Interviewer: The target is a bacterial glucosamine-6-phosphate deaminase: MQVIVTENFDQSCEYAAKIIADVVRNKPDARLGLATGGTAEAIYPFLVREYKEKNLDFSKVSTVNLDEYVGLEPDHPQSYRYFMDRNLFDFVNIDKKNTYIVSGVGDVEKNLADFKQKLSEKPIDIQLLGIGPNGHIGFNEPGSALKLSAHIETLNESTIQANSRFFQNKDEVPRRAITMGIGDIMRAKRIVLVATGEKKADAIRGLILGDELNFNNPSTVIKVHPDATVIIDRELANIVGYKAE

The starting minibinder is: QHFAGLNRKEHNLNMDIIDAEDDAEINEDYLKKVERILKKLERALKEYEEALAKGDEAVENDPIFMGKYRRAQRYTVIFRRYRKQIKEEIAAQ

In silico complex, binder last:
């Protein structure tokens, strides 16, 4: 596991985008495991810059997203299809037929089976991850069994409450998500995890300084991945107590 | 127009946004934090819109600038909703 410390969050995002761009340059038909959320949102503009200014070619790239809410149509502003289109896919030359995001609507069990099939068809060359304050990756939450395969996860009440600000009605807030399991994440050939903010300090300390695989910090499974890079900014590194060269 | 000065202000704003999203406490202190962040977001949007109004194609075609502008637009809407939600919950106590 490699730990990279950058001077600030923008540099962390740029560093992550350059790693992903490098994978695509070395393998033009690479399969990318992609994430959503505030950290990913900040990364994707730098990847678009690699396309526009440095001739990064997405025409043969395929993607698979970590997760999707149950109950949101693809055109819903809070769906992960909408997120990915507006932050990355609309701005690069990717063929949208090659962009996979599991459907959260219709027959959810059939959609889960389709997701499992999609994950088995081609290895993920690089998986982008964020991290929650409790160490969750994707929707793999602490305090439950860590499932190896893709599954439907029930969101905890704190997540539902935090998400309520994105919806006009509380009844619209998703209570379930379809997510990659820990095994699916760990089968990626390479992992890049980006973290910032003091609330991430306990989880990141467990991940980069601790000596345990800890169910109360799901991110710690990354310790045993053969090719993982964890990128944090200087401020978070200082809070965690990590010294880098 | 060079992006360097906006980058430093945006770094601090990004850190504030992430910190506020990770903190779910409903009280007067958190409301003040949300209102402070919202004021910073509205100021950032004004600065982005002034830069765009100059018509400089380098600014309009910069994916980093445009990404940060879209993010500021989105979070301004979110934080206005969150401010309203927090005020209603405090008033219901």
């Amino acid at each position: 596991m490699q730990v990279i410390v950058t001077e600030n969050f923008d540099q962390s995002c740029e560093y992550a985008a350059k790693i992903i761009a490098d994978v695509v340059r070395n393998k033009p038909d690479a399969r990318l495991g992609l994430a959503t959320g505030g950290t990913a949102e900040a990364i994707y503009p730098f990847l678009v810059r690699e396309y526009k200014e440095k001739n990064l070619d997405f025409s043969k790239v395929s993607t698979v997203n970590l997760d999707e809410y149950v109950g949101l149509e693809p055109d819903h502003p809070q769906s992960y299809r909408y997120f990915m289109d507006r932050n990355l896919f609309d701005f690069v030359n990717i063929d949208k037929k090659n962009t996979y995001i599991v459907s959260g609507v219709g027959d959810v069990e059939k959609n889960l089976a389709d997701f499992k099939q999609k994950l088995s068809e081609k290895p993920i060359d690089i998986q982008l991850l964020g991290i929650g304050p409790n160490g969750h990756i994707g929707f793999n939450e602490p305090g439950s069994a860590l499932k190896l395969s893709a599954h439907i996860e029930t969101l905890n009440e704190s997540t539902i409450q935090a998400n309520s600000r994105f919806f006009q009605n509380k009844d619209e807030v998703p209570r379930r998500a379809i997510t990659m399991g820990i095994g699916d994440i760990m089968r990626a050939k390479r992992i890049v995890l980006v973290a910032t903010g003091e609330k991430k300090a306990d989880a990141i300390r467990g991940l980069i300084l601790g000596d345990e695989l800890n169910f109360n910090n799901p991110s710690t499974v990354i310790k045993v991945h053969p090719d993982a890079t964890v990128i944090i900014d200087r401020e978070l590194a200082n809070i965690v107590g990590y010294k880098a060269e | 127009q060079h992006f360097a000065g906006l980058n430093r202000k945006e770094h601090n704003l990004n850190m504030d946004i992430i910190d506020a999203e990770d903190d779910a406490e409903i009280n007067e202190d958190y409301l003040k934090k949300v209102e402070r962040i919202l004021k910073k977001l509205e100021r950032a949007l004004k600065e982005y819109e002034e830069a765009l109004a100059k018509g400089d194609e380098a600014v309009e075609n910069d994916p980093i600038f445009m990404g940060k502008y879209r993010r500021a637009q989105r979070y301004t809407v979110i934080f206005r909703r969150y401010r309203k939600q927090i005020k209603e919950e405090i008033a219901a106590q």

Designer: All structures and binding effects here are model predictions, so experiments might show something different.

Interviewer: What comes of changing the binder's aspartate 19 to lysine and arginine 81 to tryptophan?

Designer: That variant is expected to be a much weaker binder, with no reliable pose. Replacing Asp19 removes a negative charge near the target's Glu198, but replacing Arg81 removes a side chain that hydrogen-bonds to the backbone of the target's Phe166. Either substitution could be responsible.

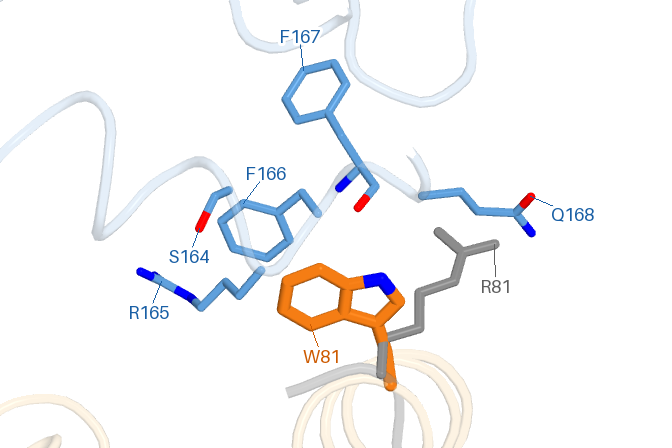
Arginine 81 to tryptophan beside target residues Ser164 to Gln168, with the old side chain gray, the new one orange and the target blue. Throughout, dashed lines are the polar contacts of just the one model drawn; some don't hold up in repeat predictions, and the text doesn't count them.

Interviewer: And phenylalanine 3 to arginine with glutamate 47 to lysine?

Designer: This is expected to be a stronger binder, and becomes the current lead. Neither position holds a steady contact before or after, so the effect may be indirect. Elsewhere, binder Met15, Ile18 and Glu21 gain packing against target Phe9, Gly38 and Phe166, respectively.

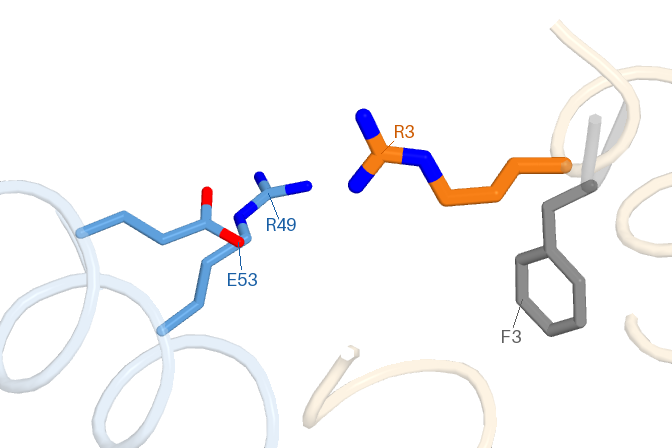
Phenylalanine 3 to arginine, with target Arg49 and Glu53.

Interviewer: What about aspartate 19 to arginine and asparagine 61 to aspartate?

Designer: We expect a weaker binder. Arg19 forms a salt bridge with the target's Glu235, while position 61 gives up a faint contact with its Lys52. The binder also loses Glu21's packing and Asp22's salt bridge to target Lys200, which may outweigh the gain.

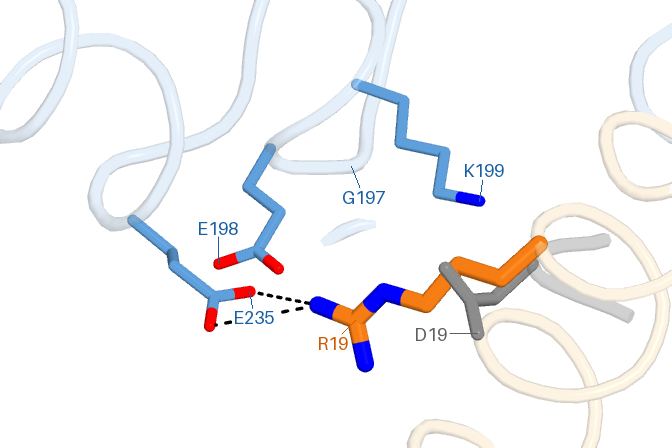
Aspartate 19 to arginine, with target Glu198, Lys199 and Glu235.

Interviewer: Suppose we change glutamate 21 to arginine, aspartate 23 to alanine and glutamate 89 to asparagine.

Designer: A much weaker binder is expected. Loop residues Glu21 and Asp23 lose backbone hydrogen bonds to the target's Arg165, and Glu89 loses its salt bridge to the target's Lys170. Stripping acids from beside these basic residues probably spoils the charge match.

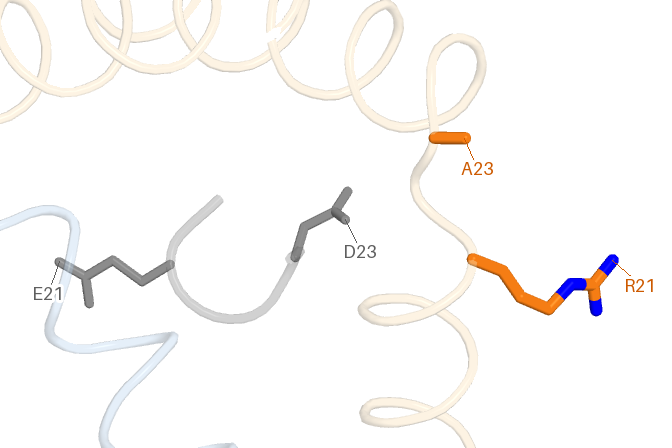
Glutamate 21 to arginine and aspartate 23 to alanine, with the old binder overlaid on the new pose and no target residue near enough to draw.

Interviewer: How about alanine 24 to serine, isoleucine 64 to glycine and arginine 81 to tryptophan?

Designer: Expect a much weaker binder, without a dependable pose. Ala24 only grazes the target, but Ile64 rests against its Pro45, Phe46 and Arg49. Glycine removes that packing and may loosen the fourth helix. Trp81 appears again, though never alone.

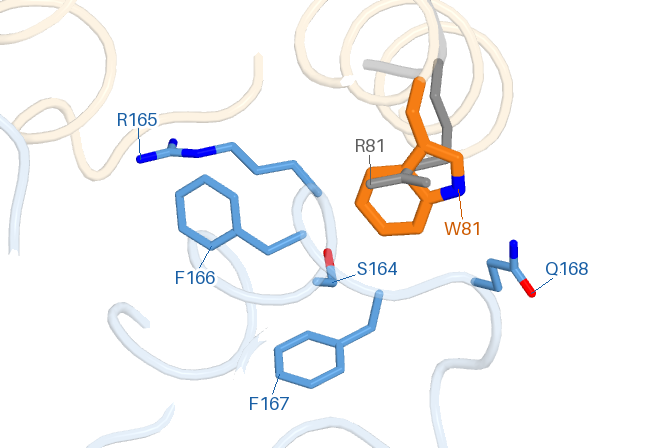
Arginine 81 to tryptophan, with target residues Ser164 to Gln168.

Interviewer: And arginine 70 to glutamine with glutamine 85 to tryptophan?

Designer: The pair is expected to make a weaker binder. Position 70 stops touching the target's Phe91. Position 85 trades hydrogen bonds to the backbone of target Phe167 and Gln168 for packing against Ser164 and Lys170, possibly a poor exchange.

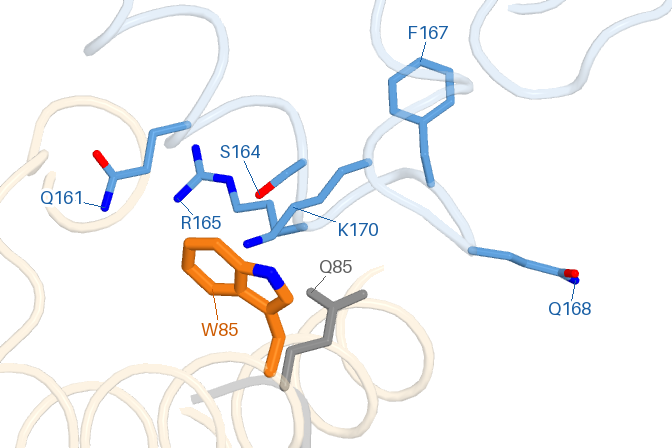
Glutamine 85 to tryptophan, with target Ser164, Phe167, Gln168 and Lys170.

Interviewer: What if aspartate 19 to arginine accompanies glutamate 21 to leucine?

Designer: It is expected to be a much weaker binder, and no pose is convincing. Glu21 normally contacts the target's Arg165 and Phe166. The earlier Arg19 variant still docks, which casts suspicion on Leu21 or the combination.

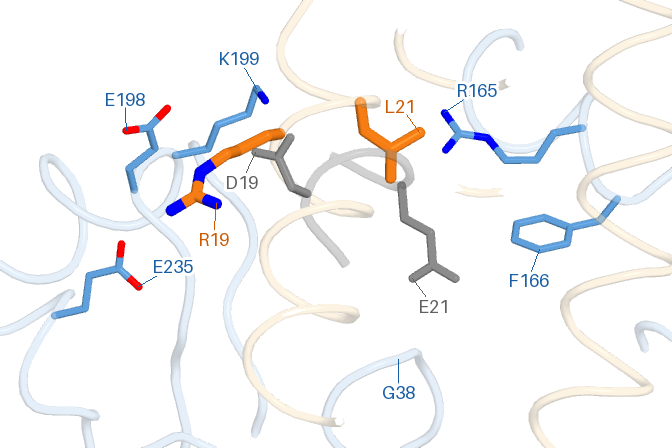
Glutamate 21 to leucine and aspartate 19 to arginine, overlaid on the earlier pose near target Arg165, Phe166 and Glu198.

Interviewer: What about arginine 8 to lysine, methionine 15 to arginine and tyrosine 82 to leucine?

Designer: Together they give an expected stronger binder, now the current lead. In the first helix, Arg15 keeps methionine's packing against target Phe9 and adds Thr196 and a salt bridge to Glu235. Its long stem and charged tip plausibly suit this mixed surface, though its contribution is not isolated. Lys8 makes no steady contact, and Leu82, like the tyrosine, leans on target Arg165.

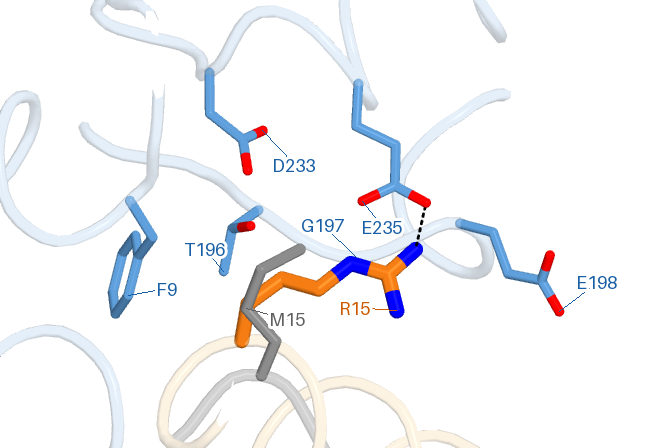
Methionine 15 to arginine, with target Phe9, Thr196 and Glu235.

Interviewer: And histidine 11 to phenylalanine with glutamate 21 to leucine?

Designer: Here we expect a much weaker binder, in a different pose. Position 11 loses the target's Asn8. Leu21 leaves the target's Arg165 and Phe166 for its Met186, Phe215 and Val221, suggesting that exposed hydrophobic groups can favor another patch.

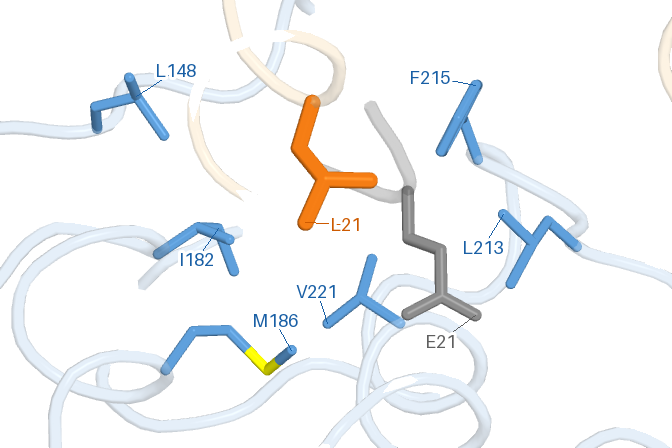
Glutamate 21 to leucine near target Met186, Phe215 and Val221, with the old binder overlaid on the new pose.

Interviewer: How does glutamate 21 to tyrosine fare with isoleucine 26 to histidine?

Designer: That is expected to be a much weaker binder. Tyr21 still touches target Phe166 but loses the packing and backbone hydrogen bond with Arg165. Position 26 loses a marginal contact with target Gln161. Every replacement of Glu21 so far removes its charge, which may matter.

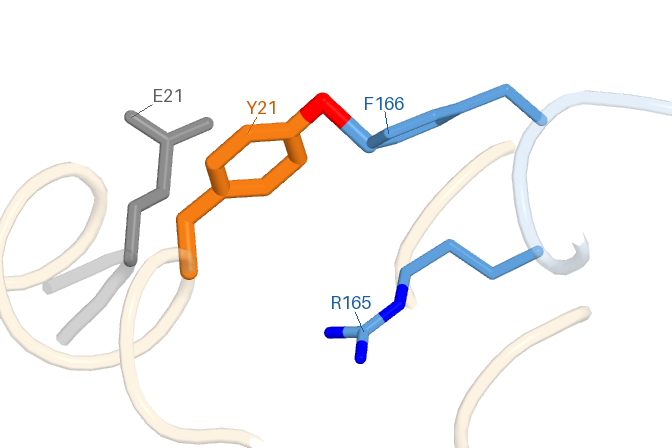
Glutamate 21 to tyrosine, with target Arg165 and Phe166.

Interviewer: What follows from histidine 11 to tyrosine and asparagine 14 to leucine?

Designer: This variant is expected to be a much stronger binder and becomes the current lead. Tyr11 moves from the target's Asn8 to its Phe9, a reasonable aromatic pairing, while position 14 leaves Phe9. The pose shifts: binder Lys8 takes over the Glu235 salt bridge from Arg15, and Asp16 and Ile17 reach target Lys199 and Arg165. The benefit may come from this wider rearrangement.

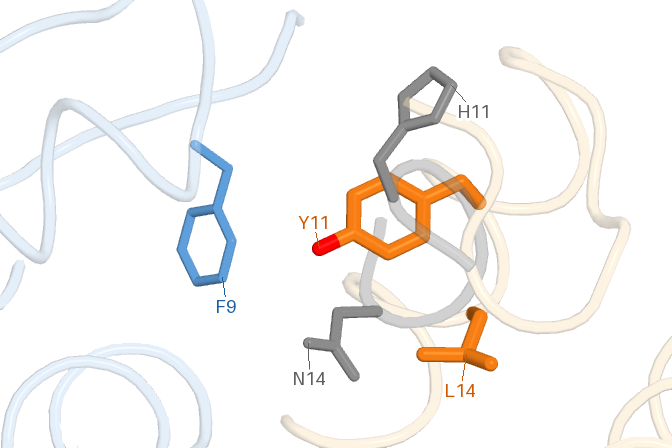
Histidine 11 to tyrosine and asparagine 14 to leucine near target Phe9, with the old binder overlaid on the new pose.

Interviewer: And glutamine 1 to phenylalanine with arginine 15 to isoleucine?

Designer: A weaker binder is expected. Position 1 loses only a glancing touch on target Asn8. Arg15 lies against target Phe9 and now hydrogen-bonds to Thr39; the shorter, nonpolar isoleucine does neither, the likelier cost.

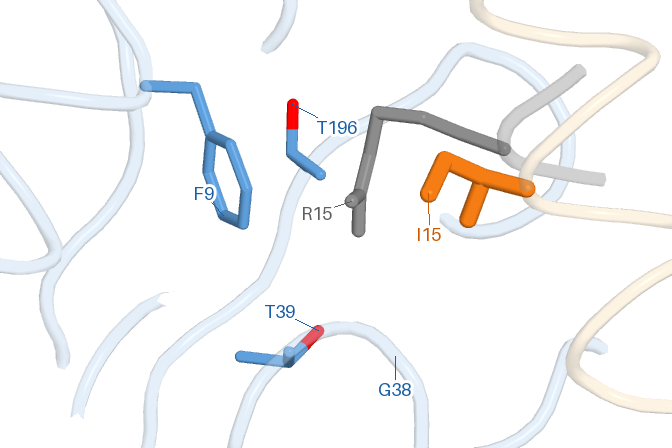
Arginine 15 to isoleucine, with target Phe9 and Thr39.

Interviewer: What about arginine 15 to histidine and arginine 81 to lysine?

Designer: We expect this to be a weaker binder too. His15 keeps target Phe9 but misses Thr39. Lys81 hydrogen-bonds to the backbone of target Ser164 and Phe167, yet loses arginine's packing on Phe166 and Phe167. Arginine's reach and flat tip may help at both positions.

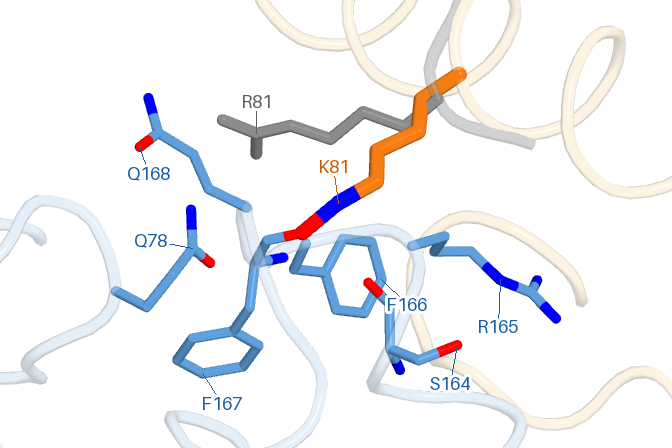
Arginine 81 to lysine, with target residues Ser164 to Phe167.

Interviewer: And aspartate 22 to glycine with arginine 70 to lysine?

Designer: The expected result is a weaker binder. Lys70 preserves the backbone hydrogen bonds with target Arg86 and the packing on Phe91. Gly22 cannot make aspartate's salt bridge to target Arg165, and neighboring Asp23 loses its bridge to Lys199, so the loop is the likelier cause.

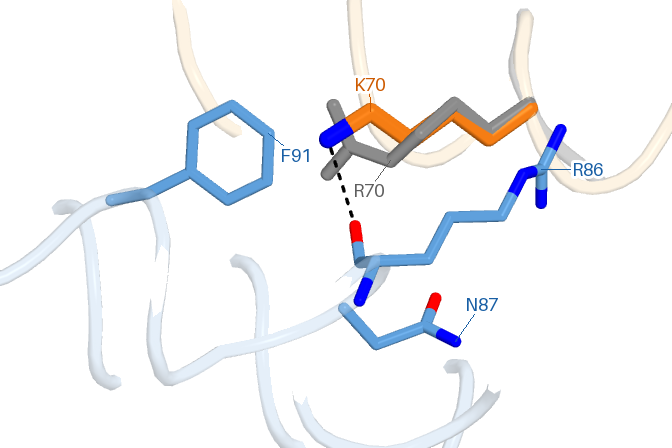
Arginine 70 to lysine, with target Arg86, Asn87 and Phe91.

Interviewer: Suppose we change tyrosine 11 to arginine, asparagine 12 to serine and aspartate 16 to leucine.

Designer: It is expected to be a much weaker binder. The substitutions respectively remove packing on target Phe9, a hydrogen bond to Glu235 and contact with Lys199. No replacement makes a steady contact, so the first helix probably loses much of its hold.

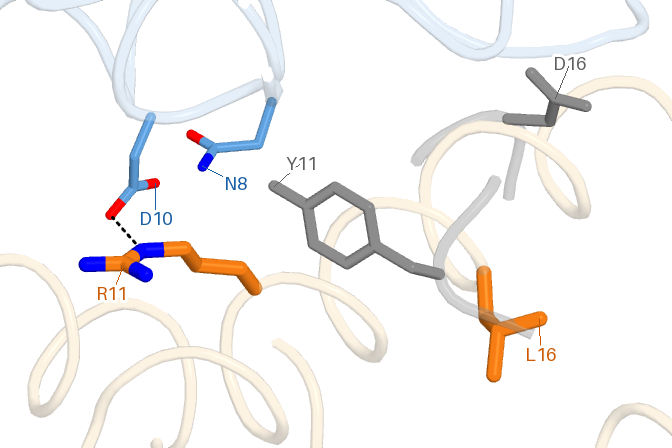
Tyrosine 11 to arginine and aspartate 16 to leucine near target Asn8 and Asp10, with the old binder overlaid on the new pose.

Interviewer: What about isoleucine 17 to glutamate, alanine 20 to tyrosine and arginine 70 to valine?

Designer: Expect a much weaker binder, with a shifted pose. Position 17 exchanges its backbone hydrogen bond to target Arg165 for contact with Phe9. Ala20 nestles against target Ala162, Arg165 and Phe166, where tyrosine may be too bulky; it keeps only Arg165 and reaches Lys199. Val70 scarcely reaches target Arg86 and loses Phe91.

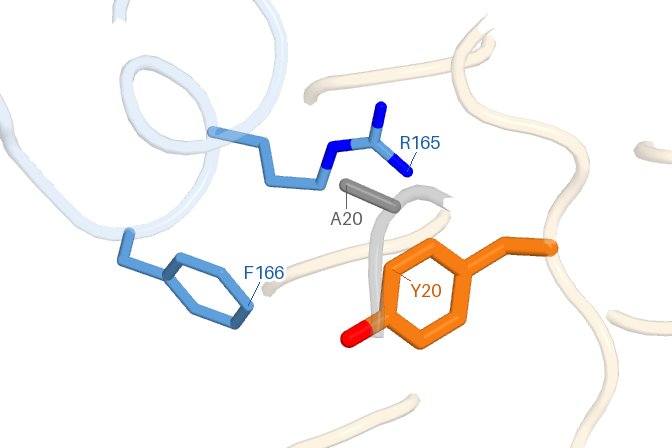
Alanine 20 to tyrosine near target Arg165 and Phe166, with the old binder overlaid on the new pose.

Interviewer: Which design comes out best overall?

Designer: The current lead, expected to be a much stronger binder than the start. It carries Arg3, Lys8, Tyr11, Leu14, Arg15, Lys47 and Leu82: QHRAGLNKKEYNLLRDIIDAEDDAEINEDYLKKVERILKKLERALKKYEEALAKGDEAVENDPIFMGKYRRAQRYTVIFRRLRKQIKEEIAAQ

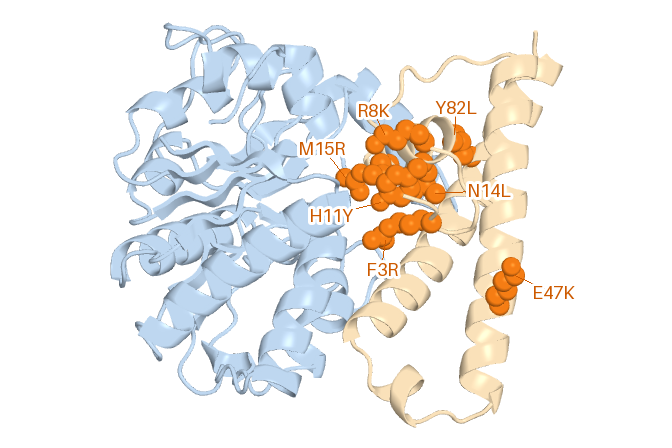
The final complex, with the target pale blue, the binder pale orange and side chains that differ from the start as orange spheres.

Interviewer: What does this target want from a binder?

Designer: The predictions favor a first helix with Tyr11 and Arg15 against target Phe9, and Lys8 and Asn12 meeting its Glu235. In the following loop, they favor a small residue at 20 and acids at 21, 22 and 23, pairing with target Lys200, Arg165 and Lys199.

On the fourth helix, they favor hydrophobic Ile64 against target Pro45 and Phe46, a long basic side chain at 70 reaching target Phe91, and Arg81 and Gln85 bonding to the target's backbone around Ser164 to Phe166. Binder Arg74 and Tyr75 also engage target Glu41, though neither is varied.

The predictions disfavor removing the loop's acids, positive charge at 19, shorter side chains at 15, 64 or 70, and bulky aromatics at 20, 81 or 85. Since every variant combines substitutions, each single-position preference remains an inference.